# An antibody Fv against a Saprospiraceae DUF3303 family protein

The starting design was an antibody Fv with these chains: VH: QVQLVQSGAEVKKPGSSVKVSCKASGGDLSLYAMSWVRQAPGQGLEWMGSISLREDSINYAQKFQGRVTITADESTSTAYMELSSLRSEDTAVYYCAREYILRFDHWGQGTLVTVSS VL: DIQMTQSPSSVSASVGDRVTITCRASQGVSKYVNWYQQKPGKAPKLLIYAASKLYSGVPSRFSGSGSGTDFTLTISSLQPEDFATYYCQQMYGPSTFGQGTKVEIK

Its target was a DUF3303 family protein from a Saprospiraceae bacterium, possibly a single domain of it: MTFLVIEKFNKDKIKLLYQRLEKEGRLMPEGIEYISSWIDIDITTCYQIVKGANIGQIQEWLTRWAGFAEFEIIPVIDSATASKIVLSEESQELKFC

Structure prediction before any mutation:
Amino acid sequence: MTFLVIEKFNKDKIKLLYQRLEKEGRLMPEGIEYISSWIDIDITTCYQIVKGANIGQIQEWLTRWAGFAEFEIIPVIDSATASKIVLSEESQELKFC
Amino acid sequence: QVQLVQSGAEVKKPGSSVKVSCKASGGDLSLYAMSWVRQAPGQGLEWMGSISLREDSINYAQKFQGRVTITADESTSTAYMELSSLRSEDTAVYYCAREYILRFDHWGQGTLVTVSS
Amino acid sequence: DIQMTQSPSSVSASVGDRVTITCRASQGVSKYVNWYQQKPGKAPKLLIYAASKLYSGVPSRFSGSGSGTDFTLTISSLQPEDFATYYCQQMYGPSTFGQGTKVEIK
């Protein structure tokens, strides 16, 4: 399953976060796959795409970063998949812009 | 309209295996995950595992790890669940269910598997 | 595994009654709880997803609430077709169901 992880940095720990990331990596447990990450231009929030089995697995990973940011985990699908679902007769429940 | 049609009822001996099929019609199996859920007579629902062709992933419930194999054939839009080393406690109705964003929105009709000596 | 404990195990009710079923998770599961209705000999049907969202085609007398560990399914005015067994399900971890609540004719 694919997840968007929104990471709102603790402004007092941004440098420490990046120092740890450079030294130790993302500290992902087995079964979580990094896909991509994007930072806003003011360097306050990270938008990270990862794969994992479930929400709880992602949350376990994020406990290793407790205190560096606040996290929100959102299950997501790619835009091509969303288009196919919306255009099929089975997917009248979802709305996309 | 999505329909999930499962294979017919089976009677099995202890120690054997069973393979239940679930054919999806009116939908694309590659866009969704397929889960397997069983229900023993007079009992509740028990999740067994799931397969997602889109995510290229298979997940099993710990209780069934090592005994259950879940597969899918995209060309026929059919998912399969194989349960090995059958016991009398495995007597149940086995359902397939389509998973869309953390919910099972469509279910097969169920397949009764009876394990008796 | 995350255990889901439903209460009550059964309820005896009349048409027109308000029925409340609760489900408690052994740990926090956020909003990732679904509710299903099952009639004898039939597959379950999805009623509520993400704790409180009504699935398409489900009557508005069904509602869900809760977050974290405590969840509630409510039938505001019980109809003859609502006599069934109801299950909660968590999707936060490896999926698990509550043991079910049977709603019976009083």

All structures, and all judgments of stronger, weaker or unchanged binding, were computed rather than measured. Numbering runs sequentially along each chain, and binder residues are marked heavy or light.

Heavy Leu31, Tyr32, Arg54 and Tyr100 lay against the helical target residues Thr81, Lys84 and Ile85. Heavy Leu102 covered target Met1 and Pro75, while heavy Glu55 engaged target Met1, Thr2 and Lys51. Light Tyr32 rested on target Ile55, and light Tyr92 held target Ile55 and Gly56 through packing and backbone hydrogen bonds.

## 1. Heavy p.Tyr32Ser

This variant scored below the starting design. Tyrosine had rested on target Ile85, whereas serine found no stable partner. The pose shifted, adding a hydrogen bond from heavy Arg54 to target Thr81 and packing between heavy Ile101 and target Ile77, which apparently did not repay the lost ring.

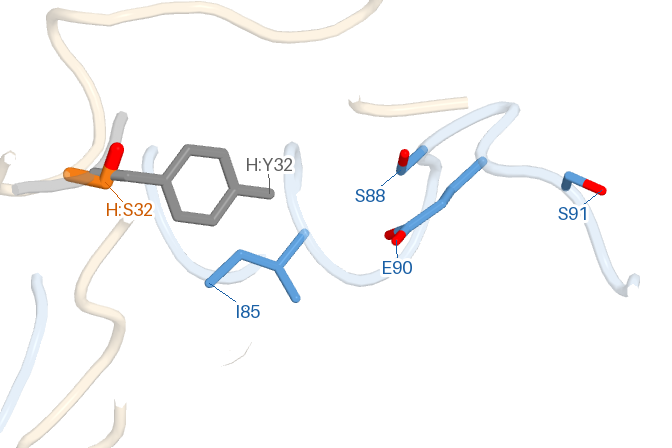
Heavy p.Tyr32Ser, old side chain gray and new orange, with target Ile85 and Glu90 in blue. Here and below, any dashes link polar atoms that lie close in one sampled model; the text goes by what most predictions agree on, which may be fewer bonds.

## 2. Heavy p.Leu102Tyr and light p.Tyr49Arg/p.Tyr92Asn

The combination fell far below the starting design and could not be placed reliably. Heavy Leu102 had covered nonpolar target Met1 and Pro75, and light Tyr92 target Ile55 and Gly56. Disturbing either patch could have been responsible; light Tyr49 had lacked a stable contact.

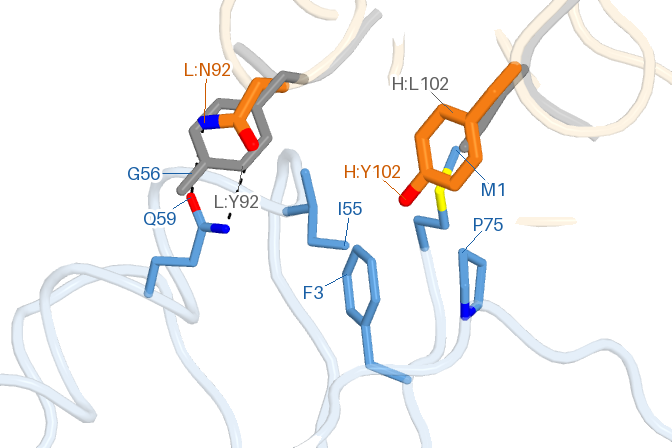
Light p.Tyr92Asn and heavy p.Leu102Tyr with target Met1, Ile55, Gly56 and Pro75.

## 3. Heavy p.Asp105Thr and light p.Pro94Tyr

This pair outperformed the starting design in silico and became the current lead. Light Pro94 had only grazed target Asn54, but the larger tyrosine settled against target Ala53. Heavy Thr105 newly brushed target Leu94, and heavy Tyr32 and His106 gained hydrogen bonds to target Glu90 and Glu93, respectively. Added packing may have helped, as may removing a negative charge near those glutamates.

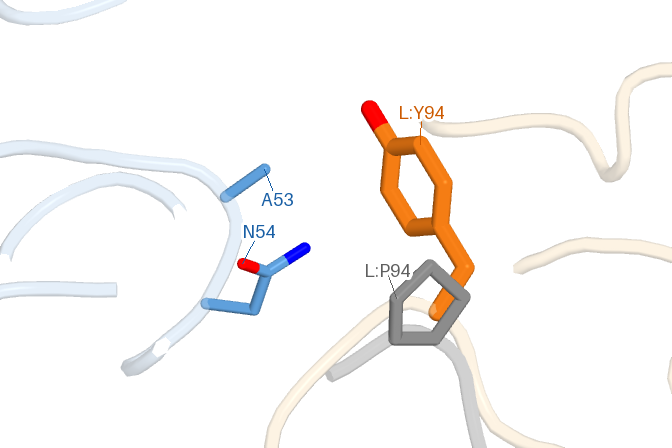
Light p.Pro94Tyr with target Ala53 and Asn54.

## 4. Heavy p.Tyr100Phe and light p.Tyr32Lys/p.Leu54Ile

The variant underperformed the current lead in silico. Heavy Phe100 still met target Ile85 and Leu94, and light Lys32 still met target Ile55, though it brought charge to a nonpolar partner. Light position 54 lost its backbone hydrogen bond to target Lys95, and heavy Tyr32 left target Ile85. No single substitution could be blamed.

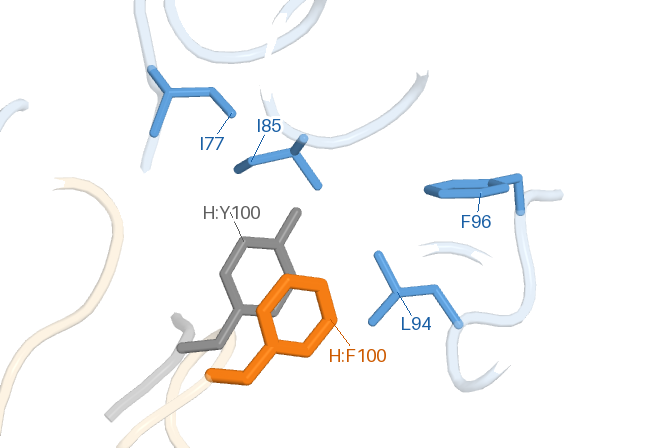
Heavy p.Tyr100Phe with target Ile77, Ile85, Leu94 and Phe96.

## 5. Heavy p.Ile58Thr/p.Ile101Arg

Together these scored below the current lead. Heavy position 58 had no lasting contact in either form. Heavy position 101 exchanged a glancing contact with target Pro75 for one with target Leu94, and heavy His106 lost its hydrogen bond to target Glu93, a possible cause of the decline.

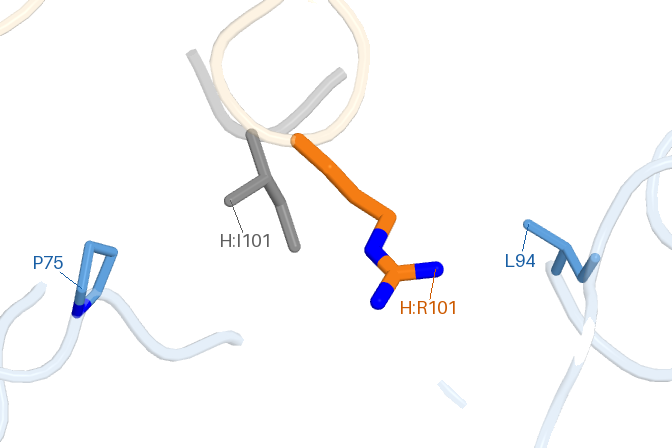
Heavy p.Ile101Arg with target Pro75 and Leu94.

## 6. Heavy p.Arg54Ser/p.Arg103Lys and light p.Tyr32Phe

In silico, this set underperformed the current lead. Light Phe32 preserved ring packing against target Ile55. The short heavy Ser54, however, no longer reached target Thr81, and heavy position 103 lost its faint contact with target Lys95. The lost reach was a plausible cause, but was not isolated.

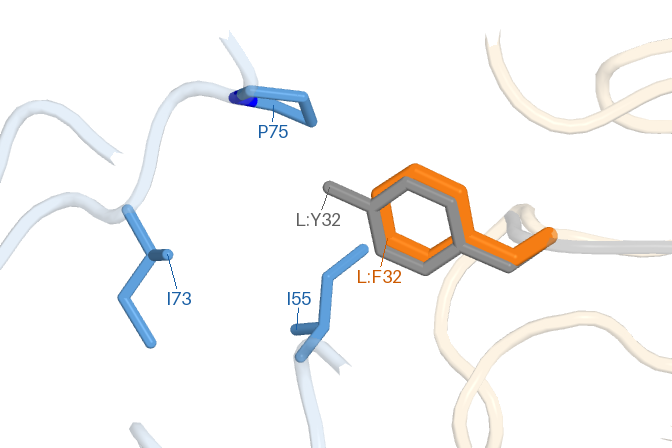
Light p.Tyr32Phe with target Ile55, Ile73 and Pro75.

## 7. Heavy p.His106Phe and light p.Ser56Thr/p.Tyr92Arg

This variant scored far below the current lead. Light Arg92 kept the backbone hydrogen bonds and added a bond to target Gln59, but stopped packing against target Ile55. Heavy Phe106 replaced a hydrogen bond to target Glu93 with packing, while light position 56 remained peripheral. Gains elsewhere, including a salt bridge from heavy Arg98 to target Glu93, apparently could not compensate.

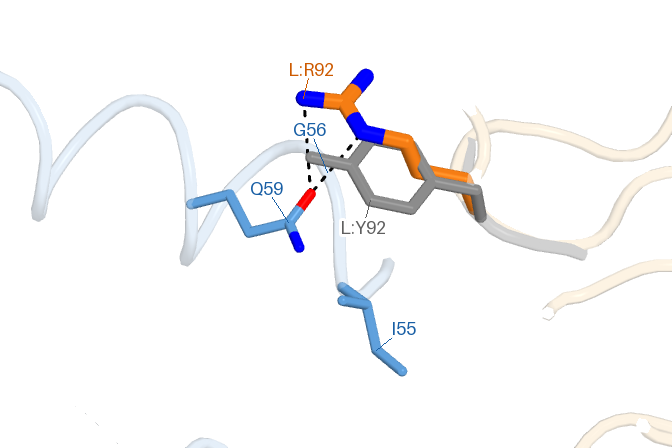
Light p.Tyr92Arg with target Ile55, Gly56 and Gln59.

## 8. Heavy p.Ile58Thr

Alone, this substitution scored about level with the current lead and was not kept. Neither side chain engaged the target, and the result pointed to heavy p.Ile101Arg as the likelier liability in variant 5.

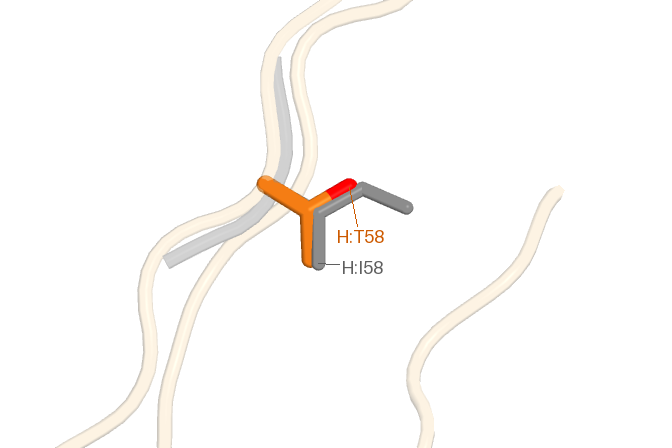
Heavy p.Ile58Thr, with no target residue near enough to draw.

## 9. Light p.Tyr49Asn/p.Ser56Arg/p.Tyr92Ser

These greatly underperformed the current lead in silico, leaving no dependable model of the complex. Light Tyr49 and Ser56 had merely skimmed the target around Lys95, so losing the closely packed light Tyr92 ring was the chief suspect.

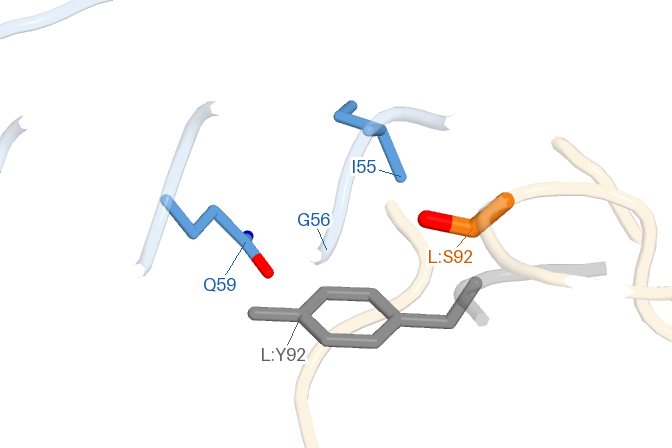
Light p.Tyr92Ser with target Ile55, Gly56 and Gln59.

## 10. Heavy p.Ser52Asp/p.Ile101Arg/p.Arg103Ser

The trio scored above the current lead and replaced it. The contacts did not explain why: none of the new residues engaged the target steadily, faint contacts with target Pro75 and Lys95 disappeared, and heavy Tyr32 lost its hydrogen bond to target Glu90. The effect of heavy Arg101 seemed to depend on its companions.

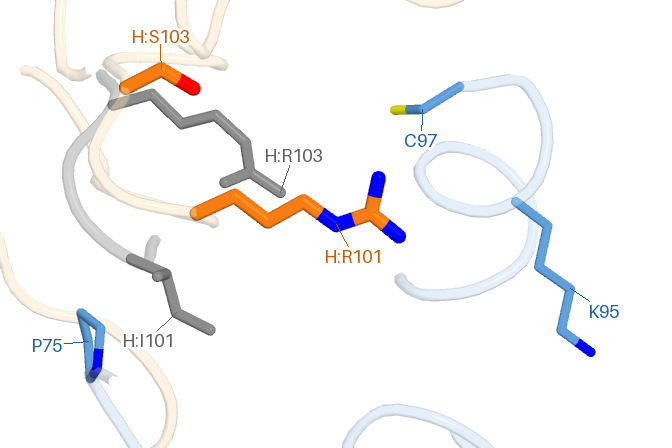
Heavy p.Ile101Arg/p.Arg103Ser with target Pro75, Lys95 and Cys97.

## 11. Light p.Tyr32Arg

This single substitution scored far below the current lead. Arginine still lay against target Ile55, but heavy Leu102 parted from target Pro75, even as heavy Tyr32 regained its bond to target Glu90. A flexible, charged side chain probably suited this hydrophobic patch less well than a ring.

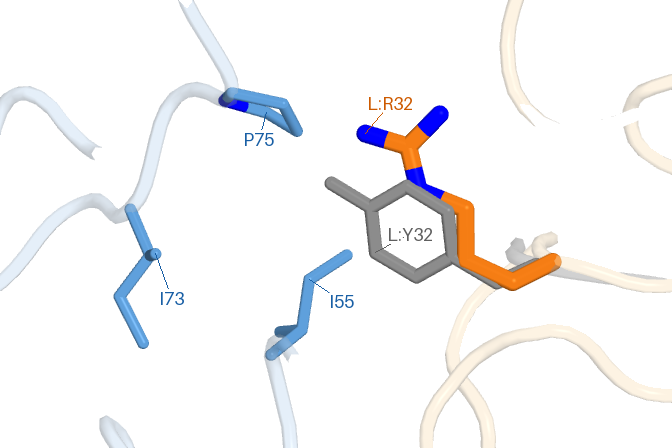
Light p.Tyr32Arg with target Ile55, Ile73 and Pro75.

## 12. Heavy p.Tyr32Phe/p.Arg101Lys and light p.Tyr49Leu

The variant roughly matched the current lead in silico and was set aside. Heavy Lys101 and light Leu49 both gained packing against target Phe96. Heavy Phe32 kept target Ile85 but released target Leu94, and heavy Leu102 left target Pro75, so gains and losses may have cancelled.

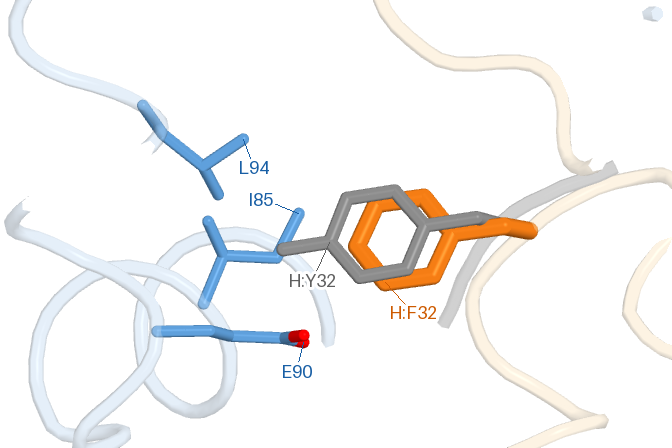
Heavy p.Tyr32Phe with target Ile85, Glu90 and Leu94.

## 13. Heavy p.Tyr100Phe

On its own, this substitution outperformed the current lead in silico and was carried forward. The ring retained target Ile85 and Leu94 and added target Phe96. Removing the hydroxyl probably let it fit this nonpolar cluster better, suggesting that variant 4 had suffered from its light-chain substitutions or its different background.

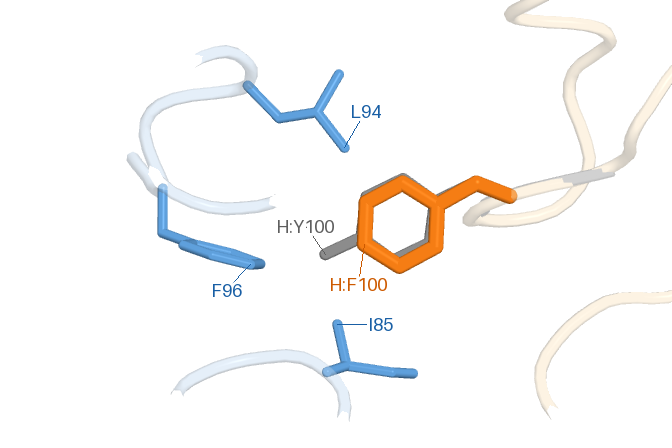
Heavy p.Tyr100Phe with target Ile85, Leu94 and Phe96.

## 14. Heavy p.Glu55Leu

The leucine variant scored below the current lead. Packing against target Met1 survived, but the hydrogen bond to target Thr2 and the salt bridge to target Lys51 vanished. The carboxylate therefore appeared to supply something that nonpolar contact could not.

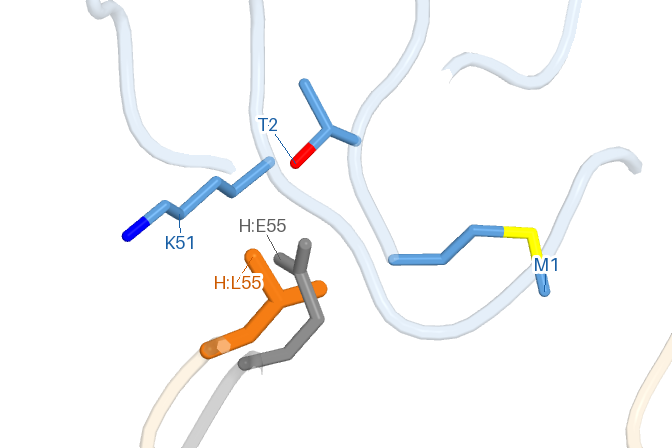
Heavy p.Glu55Leu with target Met1, Thr2 and Lys51.

## 15. Light p.Tyr32Arg

Repeated on the current lead, this substitution again underperformed in silico, though less severely. Contact with target Ile55 persisted, and light Tyr92 gained packing against target Gln59. No lost contact explained the result, leaving charge beside a hydrophobic surface as a plausible reason.

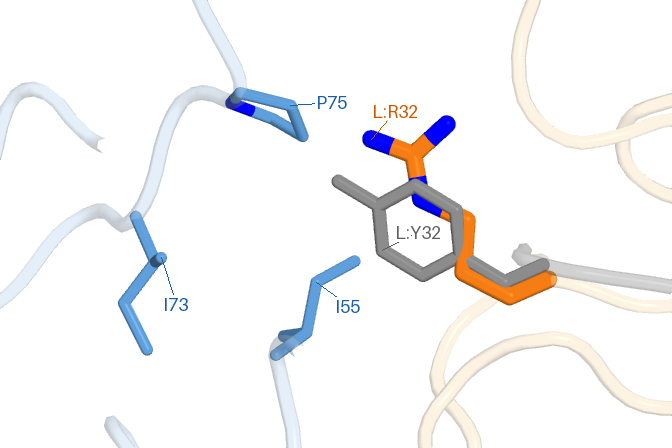
Light p.Tyr32Arg beside target Ile55, Ile73 and Pro75.

## What the predictions favored

Variant 13 was the best design, combining heavy p.Ser52Asp/p.Tyr100Phe/p.Ile101Arg/p.Arg103Ser/p.Asp105Thr with light p.Pro94Tyr. It scored far above the start, with a moderately confident predicted interface.

Its sequence was: VH: QVQLVQSGAEVKKPGSSVKVSCKASGGDLSLYAMSWVRQAPGQGLEWMGSIDLREDSINYAQKFQGRVTITADESTSTAYMELSSLRSEDTAVYYCAREFRLSFTHWGQGTLVTVSS VL: DIQMTQSPSSVSASVGDRVTITCRASQGVSKYVNWYQQKPGKAPKLLIYAASKLYSGVPSRFSGSGSGTDFTLTISSLQPEDFATYYCQQMYGYSTFGQGTKVEIK

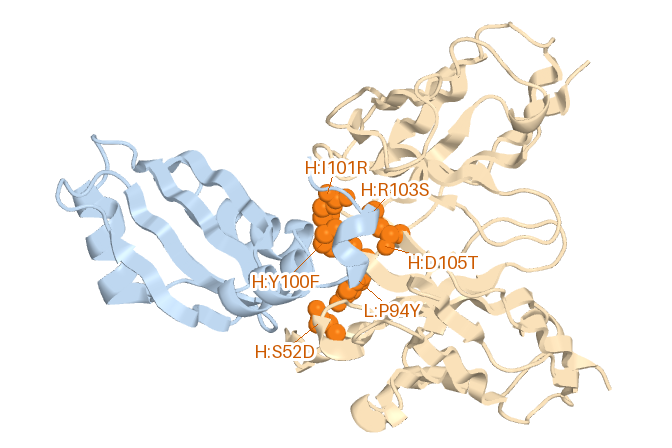
The final complex, target pale blue and binder pale orange, with side chains that differ from the start as orange spheres.

The predictions favored aromatic rings on the target's nonpolar patches: heavy Phe100 against target Ile85, Leu94 and Phe96, a ring at heavy position 32 against target Ile85, and light Tyr32 and Tyr92 around target Ile55. They also favored heavy Glu55 as an acidic partner for target Thr2 and Lys51. Support for light Tyr92 and Tyr94, the long heavy Arg54 and the aliphatic heavy Leu102 came only from combined substitutions.

The predictions argued against positive charge at light position 32, a small side chain at heavy position 32, a nonpolar one at heavy position 55, and replacing light Tyr92, which accompanied a large computed decline whenever it was tried.